# Nanobody substitutions against a Serratia fonticola tail assembly chaperone

Target, the tail assembly chaperone: MSDTTEGDLEKLLSTREIEVGKEKLTIREYSLIDSLALYQVIDPFIEALAEVMKASEMPDVEQVRAVMAEHKERIPELIGRAIDRPAAWVAKLSAADSLILIDWWWVLNRAFFIGAATRKIRATQGNKEK

Starting binder, a nanobody (VHH): QVQLQESGGGLVQPGGSLRLSCAASGRLSGILASSWFRQAPGKEREFVATAINWAGITFYADSVQGRFTVSRDNAKNTVYLQMNSLKPEDTAVYYCAILLIDEDIERKLYWGQGTQVTVSS

The predicted pose of the binder on its target:
Amino acid sequence: MSDTTEGDLEKLLSTREIEVGKEKLTIREYSLIDSLALYQVIDPFIEALAEVMKASEMPDVEQVRAVMAEHKERIPELIGRAIDRPAAWVAKLSAADSLILIDWWWVLNRAFFIGAATRKIRATQGNKEK
Amino acid sequence: QVQLQESGGGLVQPGGSLRLSCAASGRLSGILASSWFRQAPGKEREFVATAINWAGITFYADSVQGRFTVSRDNAKNTVYLQMNSLKPEDTAVYYCAILLIDEDIERKLYWGQGTQVTVSS
């Protein structure tokens, strides 16, 4: 018998339908294929997040937004992959229209980002012990 | 480990209100979301409401939207469910749940024992 209760919460946090600028969008958690497609683009963002997380295991909203601002050139492609839209489409959104998209994109994918950054921190710490 | 304790359930007339509380203790770093589910006799457990530990985001099952409000007091590690305009259909055992990312970078879901809510005319 599968545990449908655990599956229900994971389902609720794997996709989200939102409206942005009169358009309806589906935001997805990254799949394996998404993560491979983003392989080279995503690493500098993960490295920057890892630096922030050395002081705090769970970054707050302002810390994450600062890292996004530092890597603004990459963010539209990261978001675009989660909504199946070109990076250019994302980059042209008004600030007001983009707030709900950025927040939900992060909510659905933050476990992936935090996990990847944590692994980078641990890899650095393991190397130091040698 | 995480322990969850619900309270605030009881018997109430249709149209009434109740406020449920869920106090969390133990190792609470890495919380991603705090949620309420419910289970009526003979039915499967169903989603009610979630407070995301990010930017104040909340969301609700359609059946409770506009009547229920989930909130969180981080200082007390307590999540609340304010239930207004209660209906007999809301009769169930209400469970809180916390989703977190643990030290092994694994998503873990913890459940409370539940609190009974009965809405009867």

The site is mostly helical. It combines a nonpolar patch around the target's Leu9, Leu12 and Leu13, a surface formed by Val61, Val64, Trp104, Trp106 and Val107, and a stretch running from Arg110 to Arg122. The nanobody meets it with all three complementarity-determining regions (CDRs) and with framework residues such as Phe37 and Phe47. Numbering runs sequentially along each chain and follows no antibody scheme.

All structures and effects on binding described here are computed predictions, not laboratory measurements. Each design is made from, and compared with, the best one so far, called the reference.

## Contacts at Arg110 and Leu9

N53F/L109H in the binder is expected to lower affinity for the target sharply. In the reference, Asn53 of CDR2 makes a backbone hydrogen bond to the target's Arg110, and Leu109 of CDR3 rests against the target's Glu6 and Leu9. The variant cannot be placed on the target with confidence, so its contacts are unknown. A bulky ring at 53 or a more polar one at 109 could be responsible.

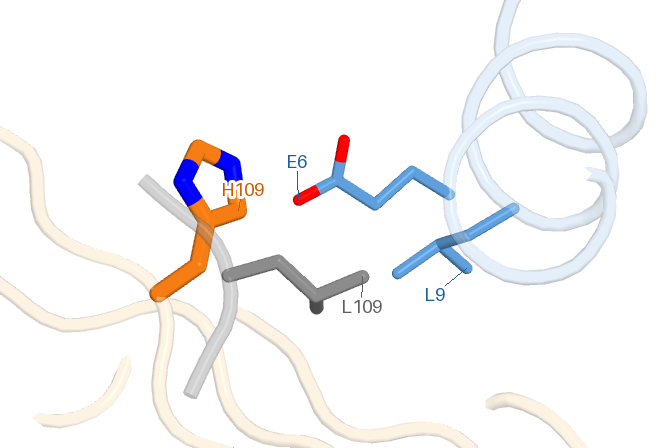
L109H laid onto the earlier design's pose, with the old side chain in gray, the new one in orange and the target's Glu6 and Leu9 in blue. These views use one predicted model apiece and draw its polar contacts as dashes; the text counts only contacts that most of the models share.

With L32H/E103D, predicted binding comes out much weaker than for the reference. Leu32 of CDR1 both packs against the target's Arg110 and forms a backbone hydrogen bond with it. His32 reaches the target's Val107 and still packs and hydrogen-bonds with Arg110, but the backbone bond is gone. In CDR3, shortening Glu103 to aspartate gives up a backbone hydrogen bond to the target's Arg122. The binder's Asp104 gains a salt bridge to that arginine, while its Ile105 leaves the target's Thr118. The new polar contacts apparently do not repay the losses.

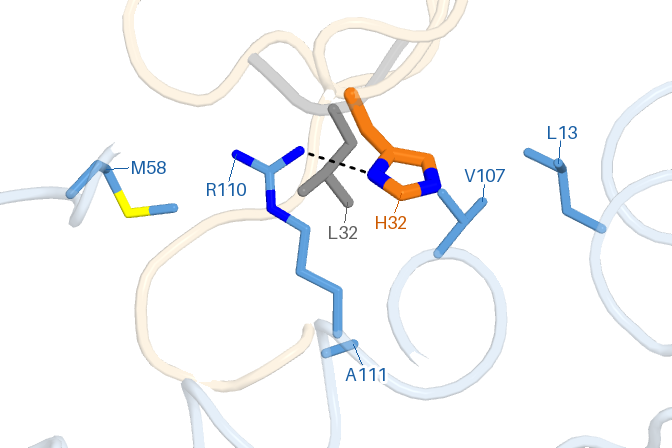
L32H beside the target's Val107, Arg110 and Ala111.

## CDR1 and its neighbors

Here is what S29F does in the model: it raises affinity. Ser29 of CDR1 only grazes the target's Glu57, whereas phenylalanine lies against Met53, Ser56, Glu57 and Met58. The ring probably helps by covering surface that serine leaves unused, including the nonpolar methionine side chains. Although the binder's Ile105 loses contact with the target's Arg119, this design becomes the reference.

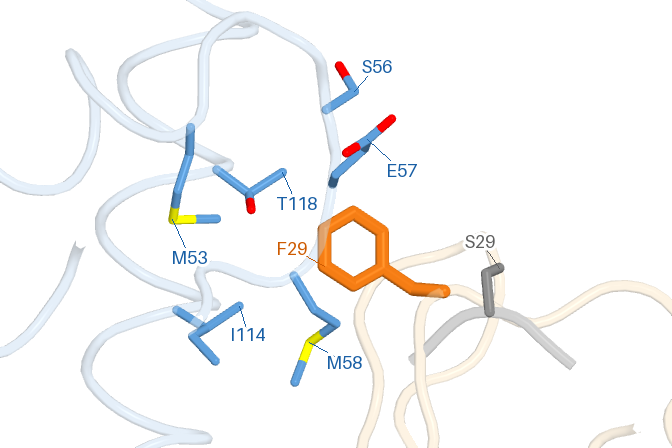
S29F with the target's Met53, Ser56, Glu57 and Met58.

L32I/L99S is expected to weaken binding greatly. Ile32 still packs against the target's Arg110, but the backbone hydrogen bond now comes from the binder's neighboring Ile31. Isoleucine branches closer to the main chain than leucine, which may shift the loop. In CDR3, Leu99 has only a marginal contact with the target's Leu13, and Ser99 sits against Leu9, putting a hydroxyl beside a nonpolar patch. Either change could be costly, and Phe29 remains the only substitution retained.

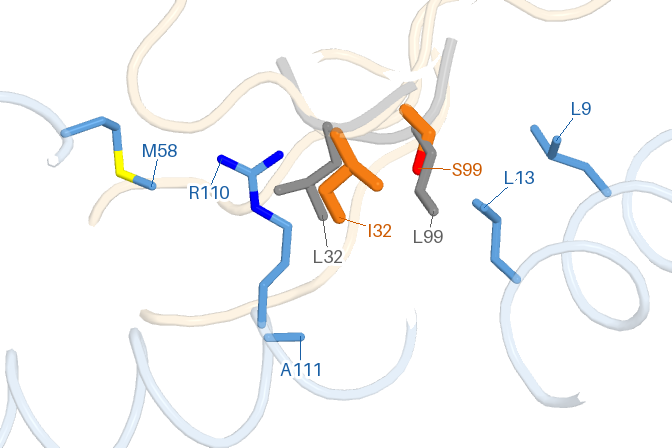
L32I and L99S near the target's Leu9, Leu13 and Arg110.

## CDR2 beside Trp104

With N53Y/A55G/I57S/I105V, modelled binding is far weaker than for the reference, and no reliable complex emerges. In the reference, Asn53 bonds to the target's Arg110, Ala55 brushes its Val61 and Asp103, Ile57 lies on its Trp104, and Ile105 meets its Thr118 and Arg122. The variant trims three side chains and again places an aromatic ring at 53. Lost packing and crowding are both plausible, but their effects cannot be separated.

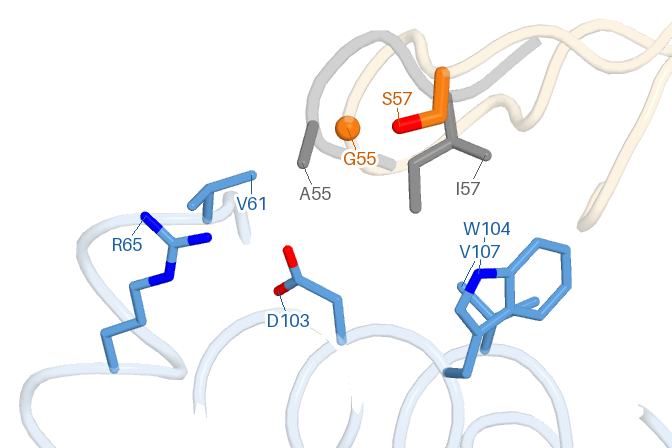
I57S and A55G laid onto the earlier design's pose, near the target's Val61, Asp103 and Trp104.

The predicted effect of I57V alone is a large drop in affinity. Both isoleucine and valine pack against the target's Trp104, so the contacts do not explain the size of the loss. Valine is shorter by one carbon and may cover the indole ring less fully. Even a conservative substitution can matter, and Ile57 stays.

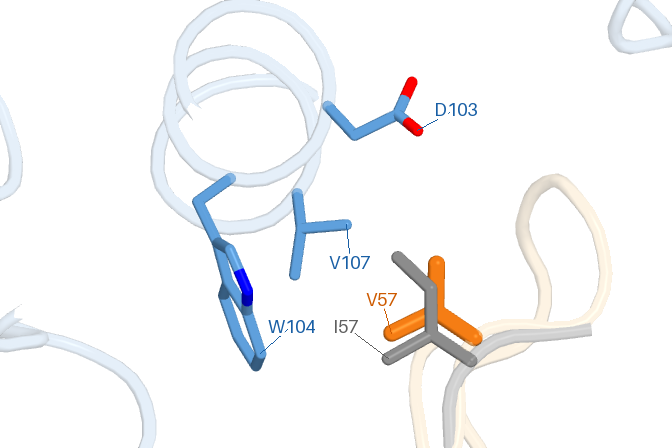
I57V beside the target's Asp103, Trp104 and Val107.

## CDR3 and the surrounding contacts

I105R in the binder is expected to lower affinity. Arginine meets the same target residues as isoleucine, Thr118 and Arg122, but brings a positive charge to a stretch that already carries Arg119 and Arg122. The backbone hydrogen bond to Arg122 also passes from the binder's Glu103 to its Asp104. Charge repulsion is a reasonable explanation, and the substitution is dropped.

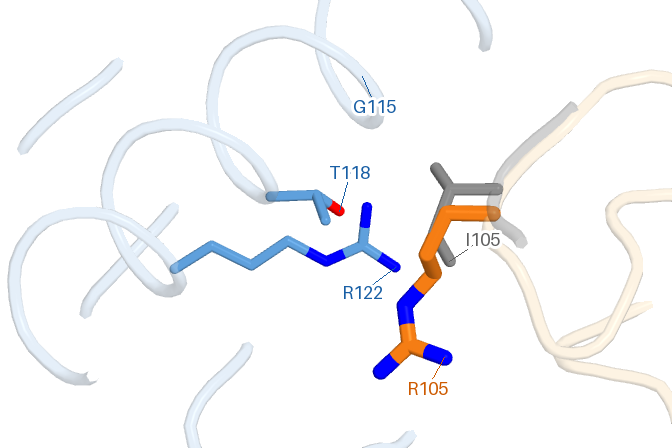
I105R with the target's Gly115, Thr118 and Arg122.

With F29R/N53D/I105L/L109S, predicted binding comes out stronger than for the reference. Arg29 exchanges the phenylalanine's broad packing for a salt bridge to the target's Glu57. Asp53 keeps the backbone hydrogen bond to the target's Arg110 and places a negative charge near it. Leu105 extends the isoleucine's contacts to include the target's Gly115 and Arg119. Ser109 gives up the leucine's packing on the target's Leu9 and Glu10, keeping just a light touch on the latter.

Elsewhere, the binder's Trp54 gains contact with the target's Asp60 and its Arg107 with Ala111, while its Ile101 loses Ile114. Better charge pairing and wider packing at 105 may both contribute, but no single substitution can be credited. All four enter the new reference.

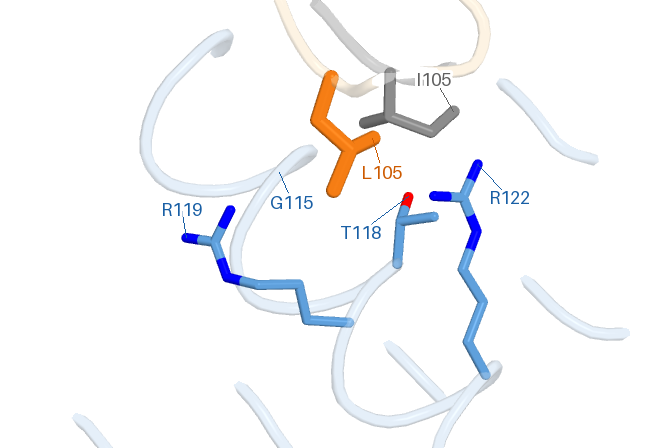
I105L against the target's Gly115, Thr118, Arg119 and Arg122.

As for I101L, the model leaves affinity essentially unchanged. Ile101 of CDR3 packs on the target's Ala111, and leucine packs on Ile114 instead. One nonpolar contact seems to be traded for another of similar value, so the reference keeps isoleucine.

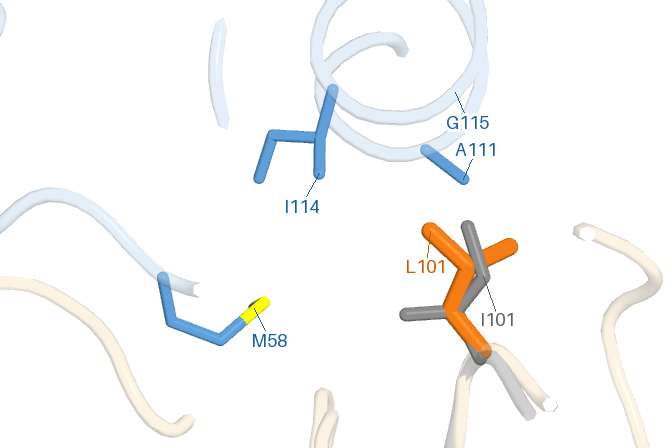
I101L near the target's Ala111 and Ile114.

R107E is expected to reduce affinity for the target. The binder's Arg107 forms a salt bridge with the target's Glu29 and packs on Ala111. Glutamate preserves the packing but sets a negative charge close to Glu29, and the binder's Trp54 also loses contact with the target's Asp60. Turning an attraction into a repulsion is the likely cause, and arginine is retained.

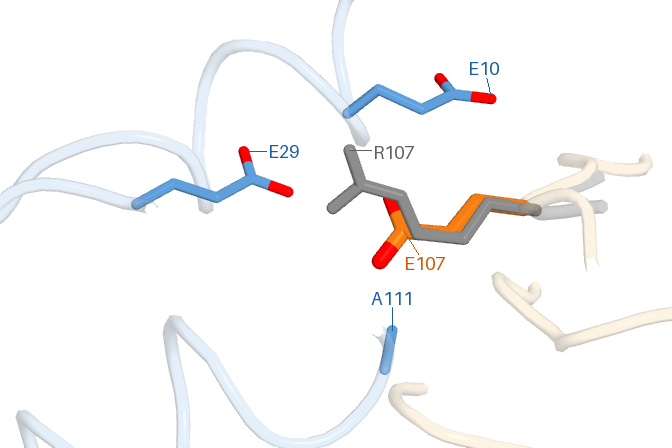
R107E with the target's Glu10, Glu29 and Ala111.

## The leucine patch and the charged contacts

With F59Y/L99I, computed binding is weaker than for the reference. Phe59 of CDR2 spans the target's Leu12, Leu13, Arg16 and Trp104, whereas tyrosine holds only Leu12 and Arg16. At 99, isoleucine keeps the target's Leu9 and exchanges Glu10 for Leu13. The framework's Trp111 gains contacts with the target's Thr5 and Leu9, but the binder's Ser35 and Ile52 lose Leu9 and Leu13, respectively. The added hydroxyl may push the ring out of a largely nonpolar seat, although L99I could share the blame. Neither substitution is kept.

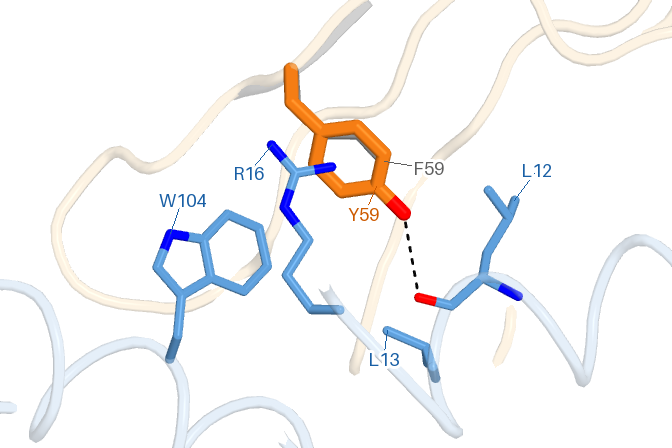
F59Y among the target's Leu12, Leu13, Arg16 and Trp104.

Here is the prediction for E103D/R107K: affinity rises. The binder's Asp103 keeps the backbone hydrogen bond to the target's Arg122, and Lys107 keeps both the salt bridge to Glu29 and the packing on Ala111. The only new contact lies elsewhere, between the binder's Ile101 and the target's Ile114. These charge-preserving changes may let CDR3 settle more closely, and the pair enters the reference.

E103D also appeared in the much poorer design containing L32H. That casts suspicion on His32, although the surrounding sequence has since changed.

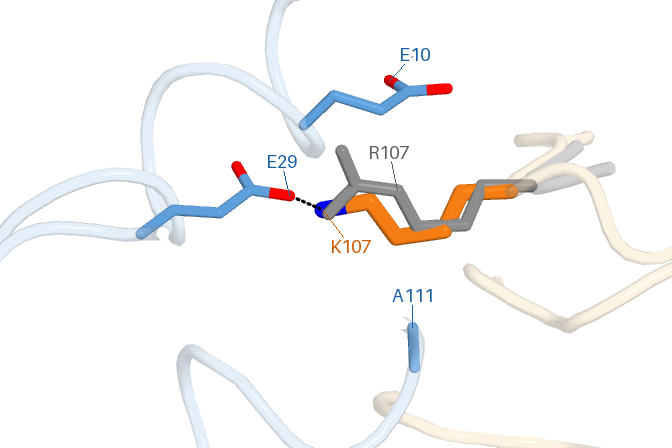
R107K with the target's Glu10, Glu29 and Ala111.

R29N in the binder is expected to leave affinity about intact. The salt bridge to the target's Glu57 disappears, and asparagine scarcely reaches that residue. The bridge therefore seems to contribute little, perhaps because water competes for both charges. With no clear gain, Arg29 stays.

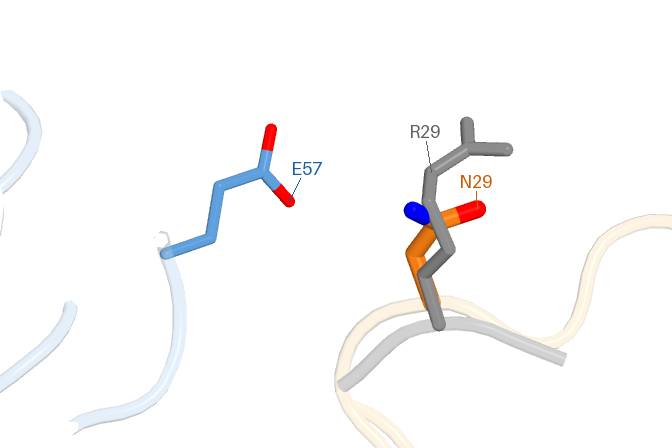
R29N beside the target's Glu57.

## Along the helix from Arg110

With L32D/T50V, predicted binding falls far below that of the reference. Asp32 packs on the target's Arg110 and forms a salt bridge with it, but lacks the backbone hydrogen bond seen with leucine. Thr50 of CDR2 just brushes the target's Leu12, and valine makes no consistent contact. The binder's Ser109 gains the target's Leu9, while its Ser35, Ile101 and Leu105 lose Leu9, Ile114 and Arg122, respectively. These scattered losses suggest a shift across the interface that the salt bridge cannot offset, though either substitution might cause it.

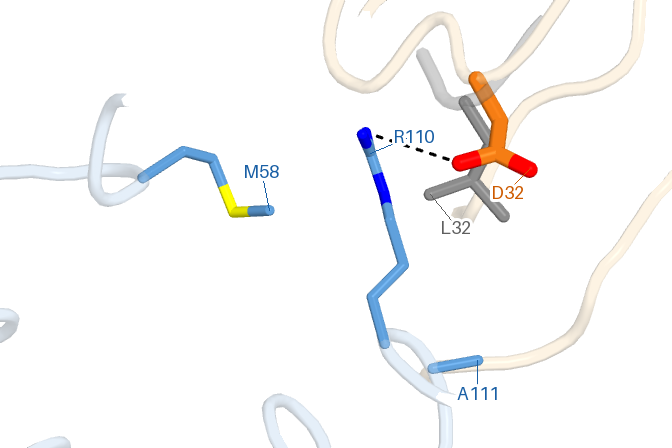
L32D with the target's Met58, Arg110 and Ala111.

L32F/A33S/A97L/L105F is likewise modelled to lower affinity greatly, and its position on the target is uncertain. Phenylalanines replace the leucine that holds the target's Arg110 and the leucine that lies between its Gly115 and Arg122. The binder's Ala33, in slight contact with the target's Leu13 and Arg110, gains a hydroxyl, and its Ala97, at the edge of the target's Leu9, grows considerably. Every change adds bulk, so crowding is plausible, but it cannot be assigned to one position.

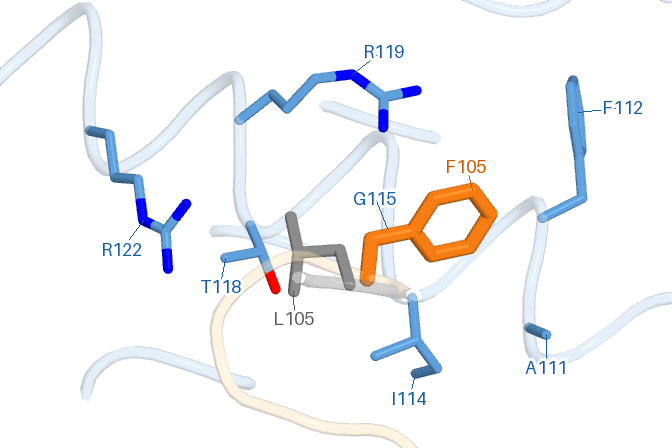
L105F with the target's Gly115, Thr118, Arg119 and Arg122.

I101M is expected to leave affinity about where it is. Methionine packs against the target's Ala111 and Ile114, just as isoleucine does. Together with the leucine result, this suggests that the position accepts nonpolar side chains of similar size and varied shape. The reference is unchanged.

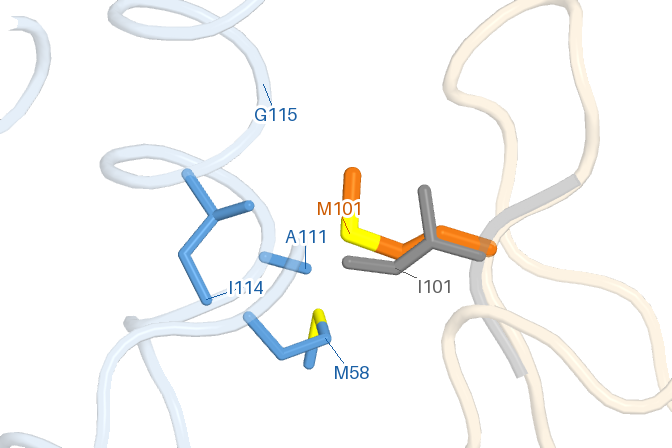
I101M against the target's Ala111 and Ile114.

## What the target wants from a binder

The best design is the reference established by E103D/R107K. It carries S29R/N53D/E103D/I105L/R107K/L109S relative to the starting nanobody and is predicted to bind far more strongly, with a confidently modelled interface. In this complex, Ser109 also hydrogen-bonds to the target's Glu10.

Final binder: QVQLQESGGGLVQPGGSLRLSCAASGRLRGILASSWFRQAPGKEREFVATAIDWAGITFYADSVQGRFTVSRDNAKNTVYLQMNSLKPEDTAVYYCAILLIDDDLEKKSYWGQGTQVTVSS

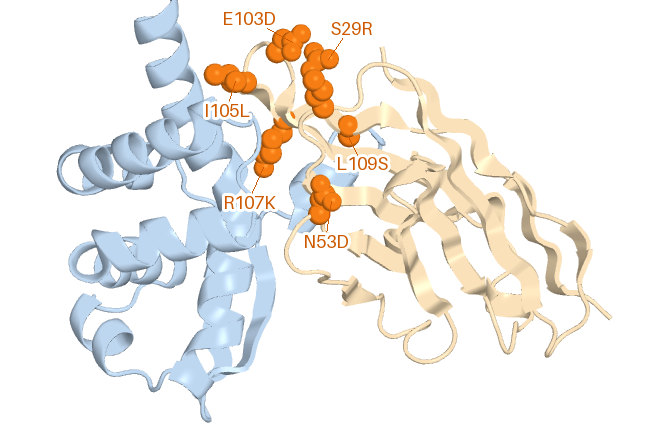
The whole final complex, with the target in pale blue, the binder in pale orange and the side chains that differ from the start as orange spheres.

The predictions favor a broad nonpolar core. The binder's Phe37, Phe47, Ile52, Phe59 and Leu99 cover the target's Leu9, Leu12 and Leu13, and its Trp54 lies among Val61, Val64, Trp106 and Val107. Trp54, Ile52 and the two framework phenylalanines are never varied, so their importance is inferred from contacts alone. Isoleucine at 57, against the target's Trp104, is clearly preferred to valine.

At the target's Arg110, the predictions favor Leu32 and a small polar or acidic residue at 53, each with a backbone hydrogen bond. Every design that replaces Leu32 or puts an aromatic ring at 53 fares much worse, though always in company with other substitutions.

In CDR3, they favor a positive charge at 107 facing the target's Glu29, an acidic residue at 103 near Arg122, and an aliphatic side chain such as leucine at 105. Position 101 accepts isoleucine, leucine or methionine. Position 29 in CDR1 is also accommodating: phenylalanine improves on serine, and arginine and asparagine perform alike in a later background.

The predictions argue against glutamate at 107, arginine at 105, a shorter side chain at 57 and, less certainly, tyrosine at 59. They also caution against counting on a new salt bridge when it comes at the cost of existing packing and backbone hydrogen bonds around Arg110.